User: What surface does this minibinder cover on its target, a glutaredoxin domain-containing protein from Panagrolaimidae?

Target: MGNSIGSKVNNEQIQKEIDDYPVVMYTKPHCGYCKMAKNLLNEEKILFKERDLDLAEATNPEGYQAYVNGLVYTTRQTTVPQIFICGRFIGGYTELYNLREAQELFKSLDECSYKYDPVV

Starting binder: SNTSKEEDDEIADEISKLMSEAMDDSENPTEEQREKAKELIELLKNSNIEKEIKDFYIEILEDILKKIDEKLS

This is the structural model for those sequences.
Amino acid sequence: MGNSIGSKVNNEQIQKEIDDYPVVMYTKPHCGYCKMAKNLLNEEKILFKERDLDLAEATNPEGYQAYVNGLVYTTRQTTVPQIFICGRFIGGYTELYNLREAQELFKSLDECSYKYDPVV
Amino acid sequence: SNTSKEEDDEIADEISKLMSEAMDDSENPTEEQREKAKELIELLKNSNIEKEIKDFYIEILEDILKKIDEKLS
């Protein structure tokens, strides 16, 4: 199934991670925009899974580069944070902020039935 | 395109390392990174790497160069 360039690009792990939770954020330590994005989600009481790329490297150094290549291949973005809502890449902090300011953040979450909805 | 599979894999590995370094917001870009990106673009043009992946890598490397040029200008 794979090809030679595919073994250098681990799309499958990235796809699994972004599909396994409604909000997934890829970060690095000491990243100002990452802190701002996490603060925004916390203010809105939105749970998310964080994938710290330095921790991922420390955990699996031999697979790390294929993993990061898979992320960049998916998003075409070489900076952090990289934020996914319901499996869709929305961008970084600026795009998350714009979604909230446009009152579209919770609409985006409804696509995968995020259970924070206070209907009751 | 005259590169072996091993040479294509090495090119992809070096690109992967440079992409990872570009994600490190705590690091300033260096002239070494600029020189490496230019070298990798030329190696890609002469490689047997699949065109779609080759075009992807060139696009990313050119974006990295643009960001480096912005910080150095």
């Amino acid at each position: 199934m794979g090809n030679s360039i595919g073994s250098k690009v681990n799309n499958e792990q990235i796809q699994k991670e972004i599909d396994d939770y409604p909000v997934v954020m890829y970060t690095k330590p000491h990243c100002g925009y990452c802190k701002m994005a996490k603060n925004l989600l916390n203010e809105e009481k939105i749970l998310f899974k964080e994938r710290d790329l330095d921790l991922a490297e420390a955990t699996n150094p031999e697979g790390y580069q294929a993993y990061v290549n898979g992320l960049v291949y998916t998003t075409r973005q070489t900076t952090v944070p990289q934020i996914f809502i319901c499996g869709r890449f929305i961008g970084g902090y600026t795009e998350l902020y714009n979604l909230r300011e446009a009152q579209e953040l919770f609409k985006s979450l409804d696509e995968c039935s995020y259970k924070y909805d206070p209907v009751v | 395109s005259n590169t072996s599979k091993e040479e294509d894999d090495e090119i992809a590995d070096e690109i992967s390392k440079l992409m990872s370094e570009a994600m490190d917001d705590s690091e300033n870009p260096t002239e070494e990174q600029r020189e490496k990106a230019k070298e990798l673009i030329e190696l890609l043009k002469n490689s047997n790497i699949e065109k779609e992946i080759k075009d992807f890598y060139i696009e990313i490397l050119e974006d990295i160069l643009k960001k480096i040029d912005e910080k150095l200008s």

Advisor: It covers a target helix bearing Gln65, Val72 and Tyr73, the following loop with Arg76 and Thr78, and nearby Ile5 and Lys28. The binder meets them with its first and third helices. All structures and outcomes here are computed, and none of these binders has been made or measured.

User: How does the first trial, K5Y with K17H, fare?

Advisor: It ranks about the same, so the start remains the working design. Neither of these helix 1 positions keeps a steady contact with the target, before or after mutation.

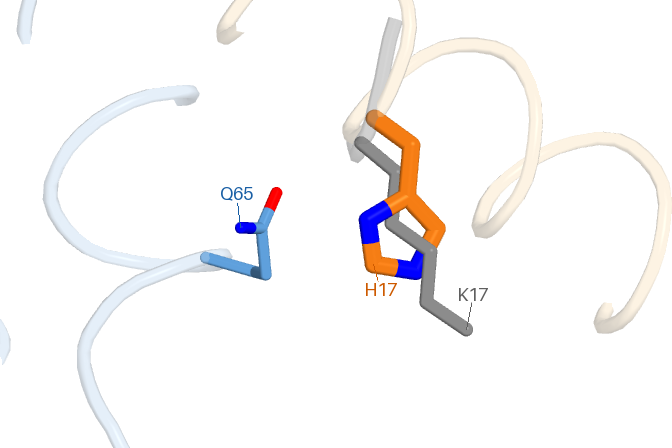
K17H near target Gln65, with the old side chain gray, the new one orange and the target blue. Each close-up shows one of several predicted models, with close polar atoms joined by dashes; the text goes by what most predictions agree on, which may be fewer bonds.

User: What about A22Y?

Advisor: It ranks far better and becomes the working design. In binder helix 1, Ala22 only grazes target Thr78, whereas Tyr22 packs against it. The larger side chain probably fills space beside the target loop that a methyl group cannot reach.

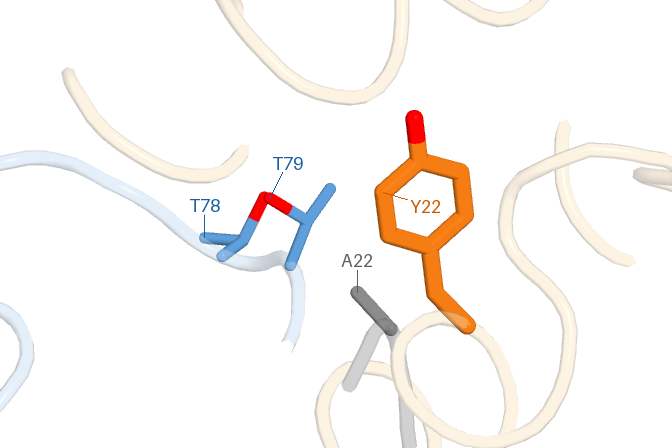
A22Y beside target Thr78 and Thr79.

User: And M23F with F56I?

Advisor: The pair is expected to hurt badly and is dropped. Binder Met23 rests on target Lys28 and Thr78; phenylalanine there meets target Leu53, Val68, Val72 and Thr78 through Val80. In helix 3, isoleucine at 56 keeps target Tyr73 but trades Asn69 and Val72 for Arg76. The binder shifts, gaining some contacts but losing salt bridges to target Lys8 and Lys28. Both replacements are hydrophobic, which suggests that shape matters too.

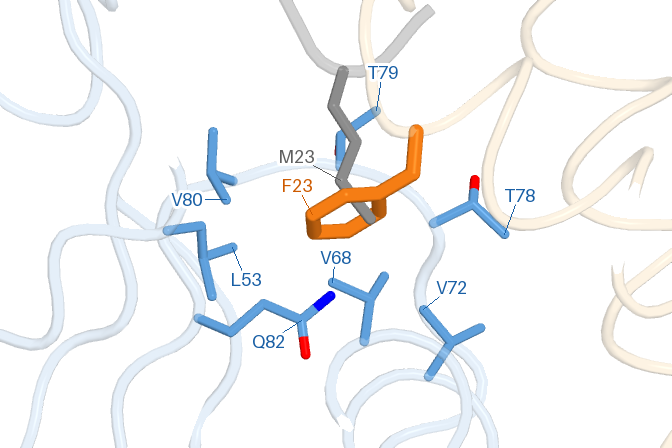
M23F among target Leu53, Val68, Val72, Thr78, Thr79 and Val80.

User: What does F56E do?

Advisor: It ranks far worse, so Phe56 stays. That binder ring lies against target Asn69, Val72 and Tyr73, and with glutamate the binder cannot be placed reliably. The likely cost is losing an aromatic surface while pushing a charge onto a largely nonpolar patch.

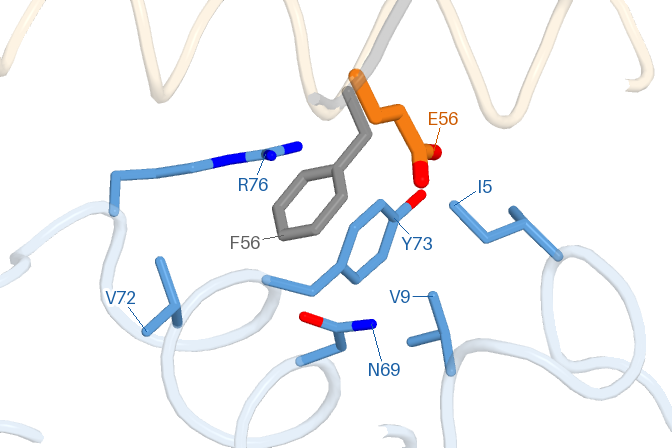
F56E laid onto the earlier pose, with target Asn69, Val72, Tyr73 and Arg76.

User: How about S20I with S26P?

Advisor: These are expected to help, and both carry forward. Binder Ser20 hydrogen-bonds to target Lys28, while isoleucine instead packs against target Tyr64, Gln65 and Val68. In the binder's loop, Pro26 settles on target Thr79, which serine only brushes. Binder Met19 and Met23 also gain contacts along the target helix. A broader hydrophobic patch may explain the gain, though neither mutation is tried alone.

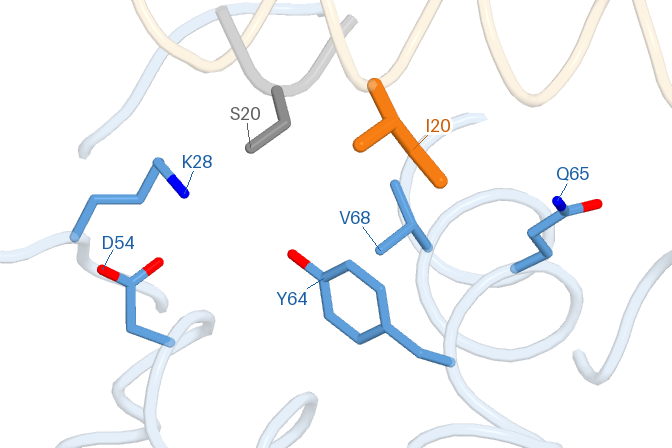
S20I with target Lys28, Tyr64, Gln65 and Val68.

User: What happens with D9E and M19R?

Advisor: The variant ranks far worse and is set aside. In helix 1, binder Asp9 touches target Lys8, and binder Met19 covers target Val68, Asn69 and Val72. After mutation, no dependable pose emerges. Arginine's charge against two valines seems a likelier cause than the conservative change at 9.

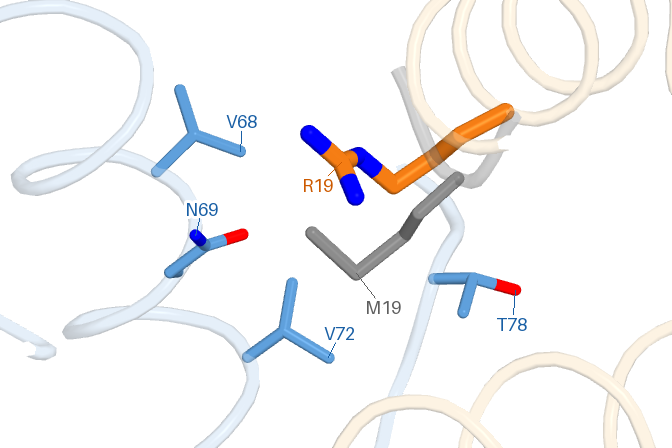
M19R with target Val68, Asn69, Val72 and Thr78.

User: And M19W?

Advisor: It ranks worse, so methionine stays. Tryptophan keeps target Asn69 and Val72, adds a hydrogen bond to Asn69 and reaches Thr78, but gives up Val68. Binder Met23 also loses target Val72. A flexible chain probably fits this spot better than a bulky, rigid ring.

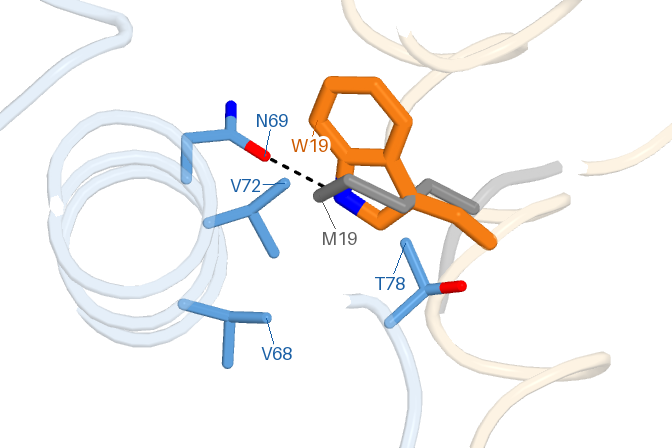
M19W against target Val68, Asn69, Val72 and Thr78.

User: What about M19R with Y22L?

Advisor: This is expected to hurt greatly and is not kept. It replaces the methionine on target Val68, Asn69 and Val72 and the tyrosine on target Thr78, leaving the binder's placement uncertain. Both trials containing M19R end this way, which points toward arginine and leaves leucine's own effect unknown.

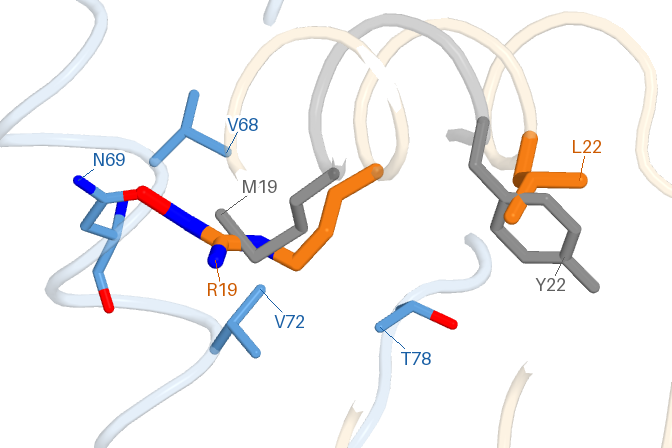
M19R and Y22L with target Val68, Asn69, Val72 and Thr78.

User: How do I20L and I53L compare?

Advisor: They rank level with the working design, which stands. Binder Leu20 keeps target Tyr64 and Val68 but loses Gln65. In helix 3, binder Leu53 keeps target Ile5 and adds Lys8. Both sites seem to tolerate a similar hydrophobic side chain. Binder Met23 again loses target Val72, so that loss alone probably does not explain the tryptophan result.

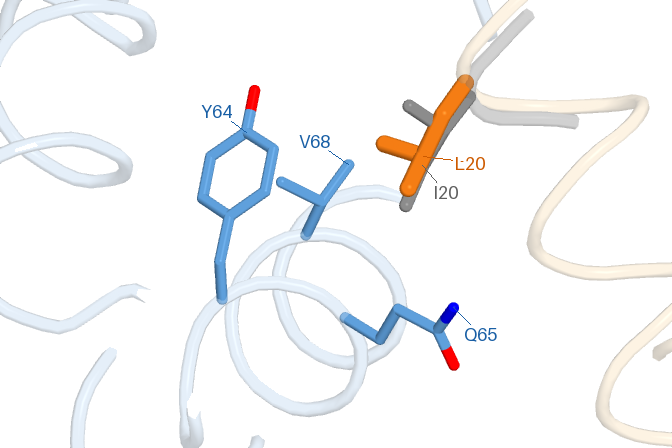
I20L beside target Tyr64, Gln65 and Val68.

User: What of D13G with E52V?

Advisor: That variant ranks worse and is dropped. Binder position 13 only grazes target Gln65 either way. In helix 3, binder Glu52 hydrogen-bonds to target Tyr73, which valine scarcely reaches. The lost polar group may matter, or glycine may loosen helix 1; this trial cannot separate the two.

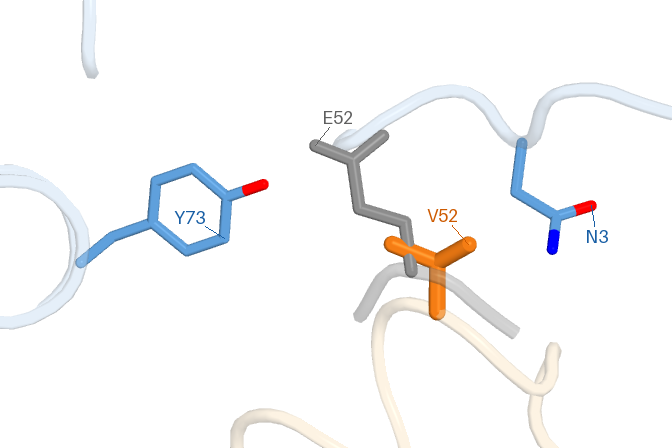
E52V near target Asn3 and Tyr73.

User: And E50P with E52D?

Advisor: The ranking hardly moves, and neither is adopted here. Proline gives binder loop position 50 a new contact with target Ile5, while the shorter Asp52 loses the hydrogen bond to target Tyr73. The effects may cancel, or both may be small.

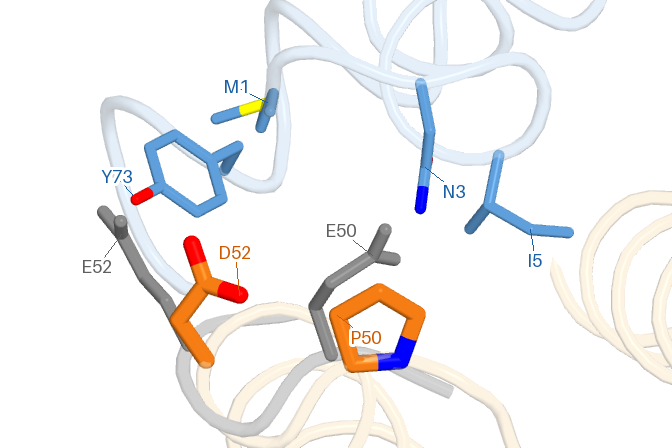
E50P and E52D with target Met1, Asn3, Ile5 and Tyr73.

User: What do M23R and I60L do?

Advisor: They rank far worse and are discarded. Binder Met23 sits on target Val68, Val72 and Thr78, and binder Ile60, in helix 3, on target Val72 and Arg76. The variant has no trustworthy pose. Burying a charge at 23 is a plausible cause, though leucine's different branching could contribute.

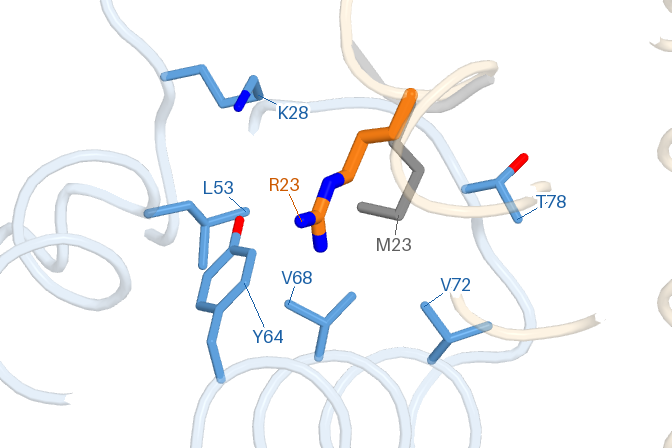
M23R laid onto the earlier pose, with target Lys28, Val68, Val72 and Thr78.

User: How about F56Y with Y57Q?

Advisor: Little change is expected, so the working design holds. Binder Tyr56 keeps target Tyr73 and Arg76, swaps Val72 for Ile5, and hydrogen-bonds to the Tyr73 backbone, while binder Glu52 loses its bond to that residue. Position 57 only skims the target with either side chain. Keeping an aromatic ring at 56 appears to preserve the fit.

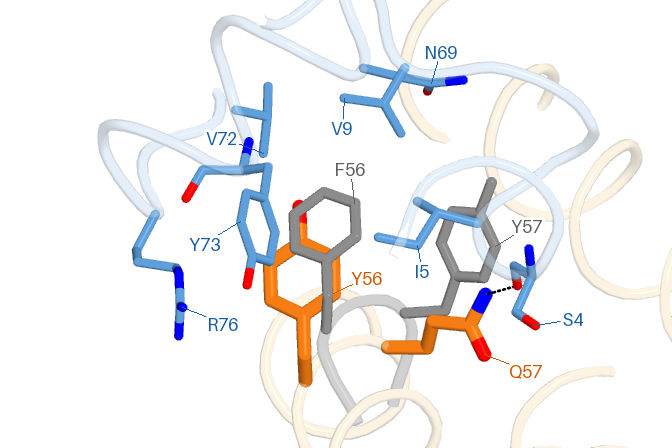
F56Y and Y57Q with target Ile5, Val72, Tyr73 and Arg76.

User: What about I15A with E52D?

Advisor: This pair ranks better, and both join the working design. Position 15, in helix 1, has no lasting target contact before or after. Binder Asp52 here keeps the hydrogen bond to target Tyr73 and also packs against it. New hydrogen bonds link binder Asp13 and Ser16 to target Gln65, and binder Tyr57 to target Asn69, although binder Ile20 loses target Tyr64. Since E52D brings no gain alongside E50P, the smaller Ala15 may let the helices settle differently, but its effect is not isolated.

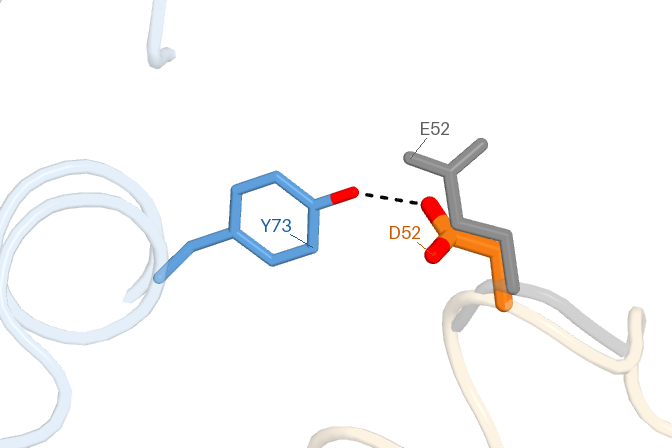
E52D beside target Tyr73.

User: And M19A with M23D?

Advisor: They are expected to hurt severely, so both methionines stay. Together those binder residues cover target Val68, Asn69, Val72 and Thr78, and without them no reliable placement is found. Alanine presumably leaves a gap, while aspartate brings charge to a nonpolar surface.

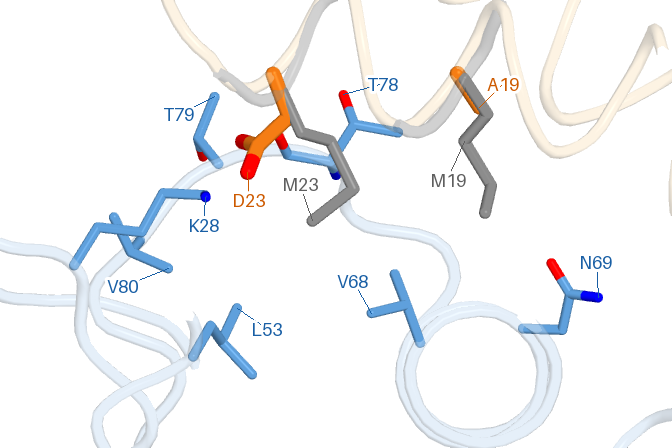
M23D and M19A laid onto the earlier pose, with target Lys28, Val68, Asn69 and Thr78.

User: How does F56Y fare with Y57R?

Advisor: It ranks about the same and is not carried forward. Binder Tyr56 retains the packing on target Val72, Tyr73 and Arg76 and adds hydrogen bonds to Asn69. Binder Arg57 loses tyrosine's bond to target Asn69, and the recently gained bonds to target Gln65 also go. These exchanges may roughly balance.

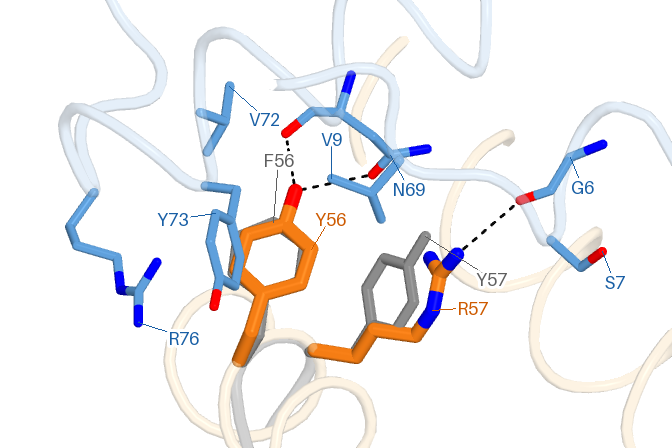
F56Y and Y57R with target Asn69, Val72, Tyr73 and Arg76.

User: What happens with A12R and K67S?

Advisor: They make no real difference, leaving the working design unchanged. In helix 1, binder Arg12 rests on target Ser7, which alanine only brushes. In helix 3, binder Ser67 loses lysine's faint contact with target Thr78. Both positions seem peripheral.

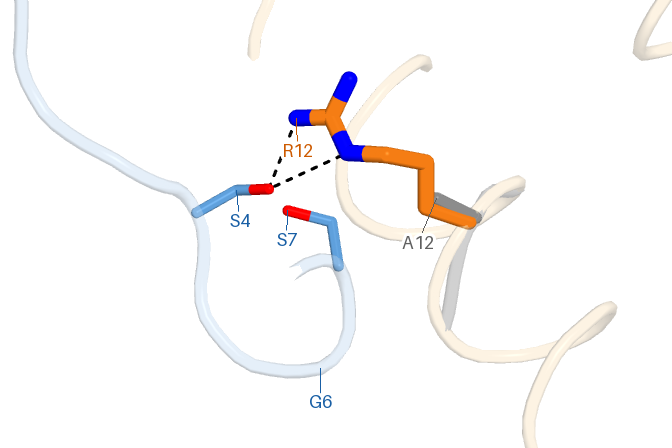
A12R near target Ser4, Gly6 and Ser7.

User: And A12D with F56D?

Advisor: The pair ranks far worse and is rejected. Binder Asp12 picks up target Ile5. Binder Asp56 forms a salt bridge with target Arg76 but abandons Val72 and Tyr73, and hydrogen bonds to target Gln65, Asn69 and Tyr73 disappear elsewhere. Given F56E, the likely reading is that a salt bridge cannot replace the ring's packing.

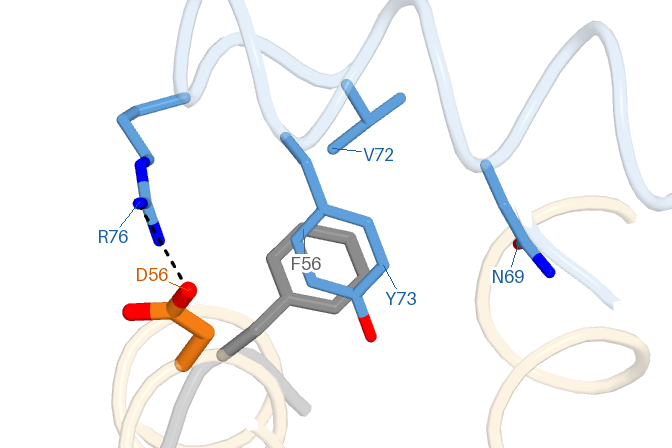
F56D with target Asn69, Val72, Tyr73 and Arg76.

User: Which design ranks best overall?

Advisor: The one carrying I15A, S20I, A22Y, S26P and E52D, which ranks far better than the start and has a confidently predicted interface.

Its sequence: SNTSKEEDDEIADEASKLMIEYMDDPENPTEEQREKAKELIELLKNSNIEKDIKDFYIEILEDILKKIDEKLS

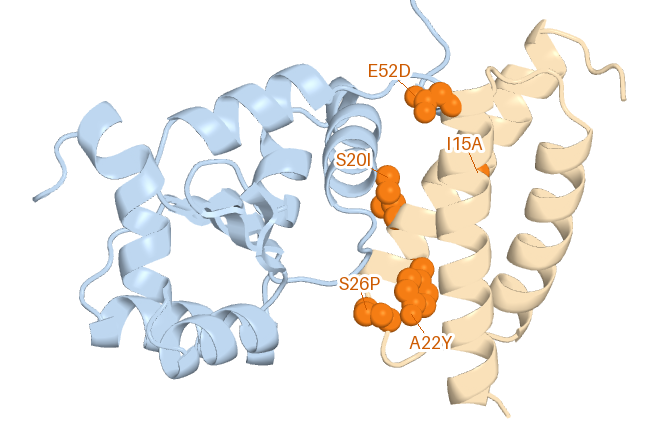
The whole final complex, with the target pale blue, the binder pale orange and side chains that differ from the start as orange spheres.

User: What does this target want from a binder?

Advisor: The predictions favor hydrophobic cover over target Val68, Val72, Tyr73 and Thr78. On binder helix 1, that means flexible methionines at 19 and 23, isoleucine or leucine at 20, and tyrosine at 22, the one gain traced to a single mutation. On helix 3, it means phenylalanine or tyrosine at 56, with Ile60 and Ile64 alongside.

Around that core, the favored design places polar partners: binder Asp13 and Ser16 for target Gln65, binder Asp52 for target Tyr73, and binder Tyr57 for target Asn69. Salt bridges join binder Asp24 to target Lys28 and binder Glu59 to target Arg76.

The predictions disfavor variants with charge at binder positions 19, 23 or 56, bulky rings in place of the methionines, or no aromatic ring at 56.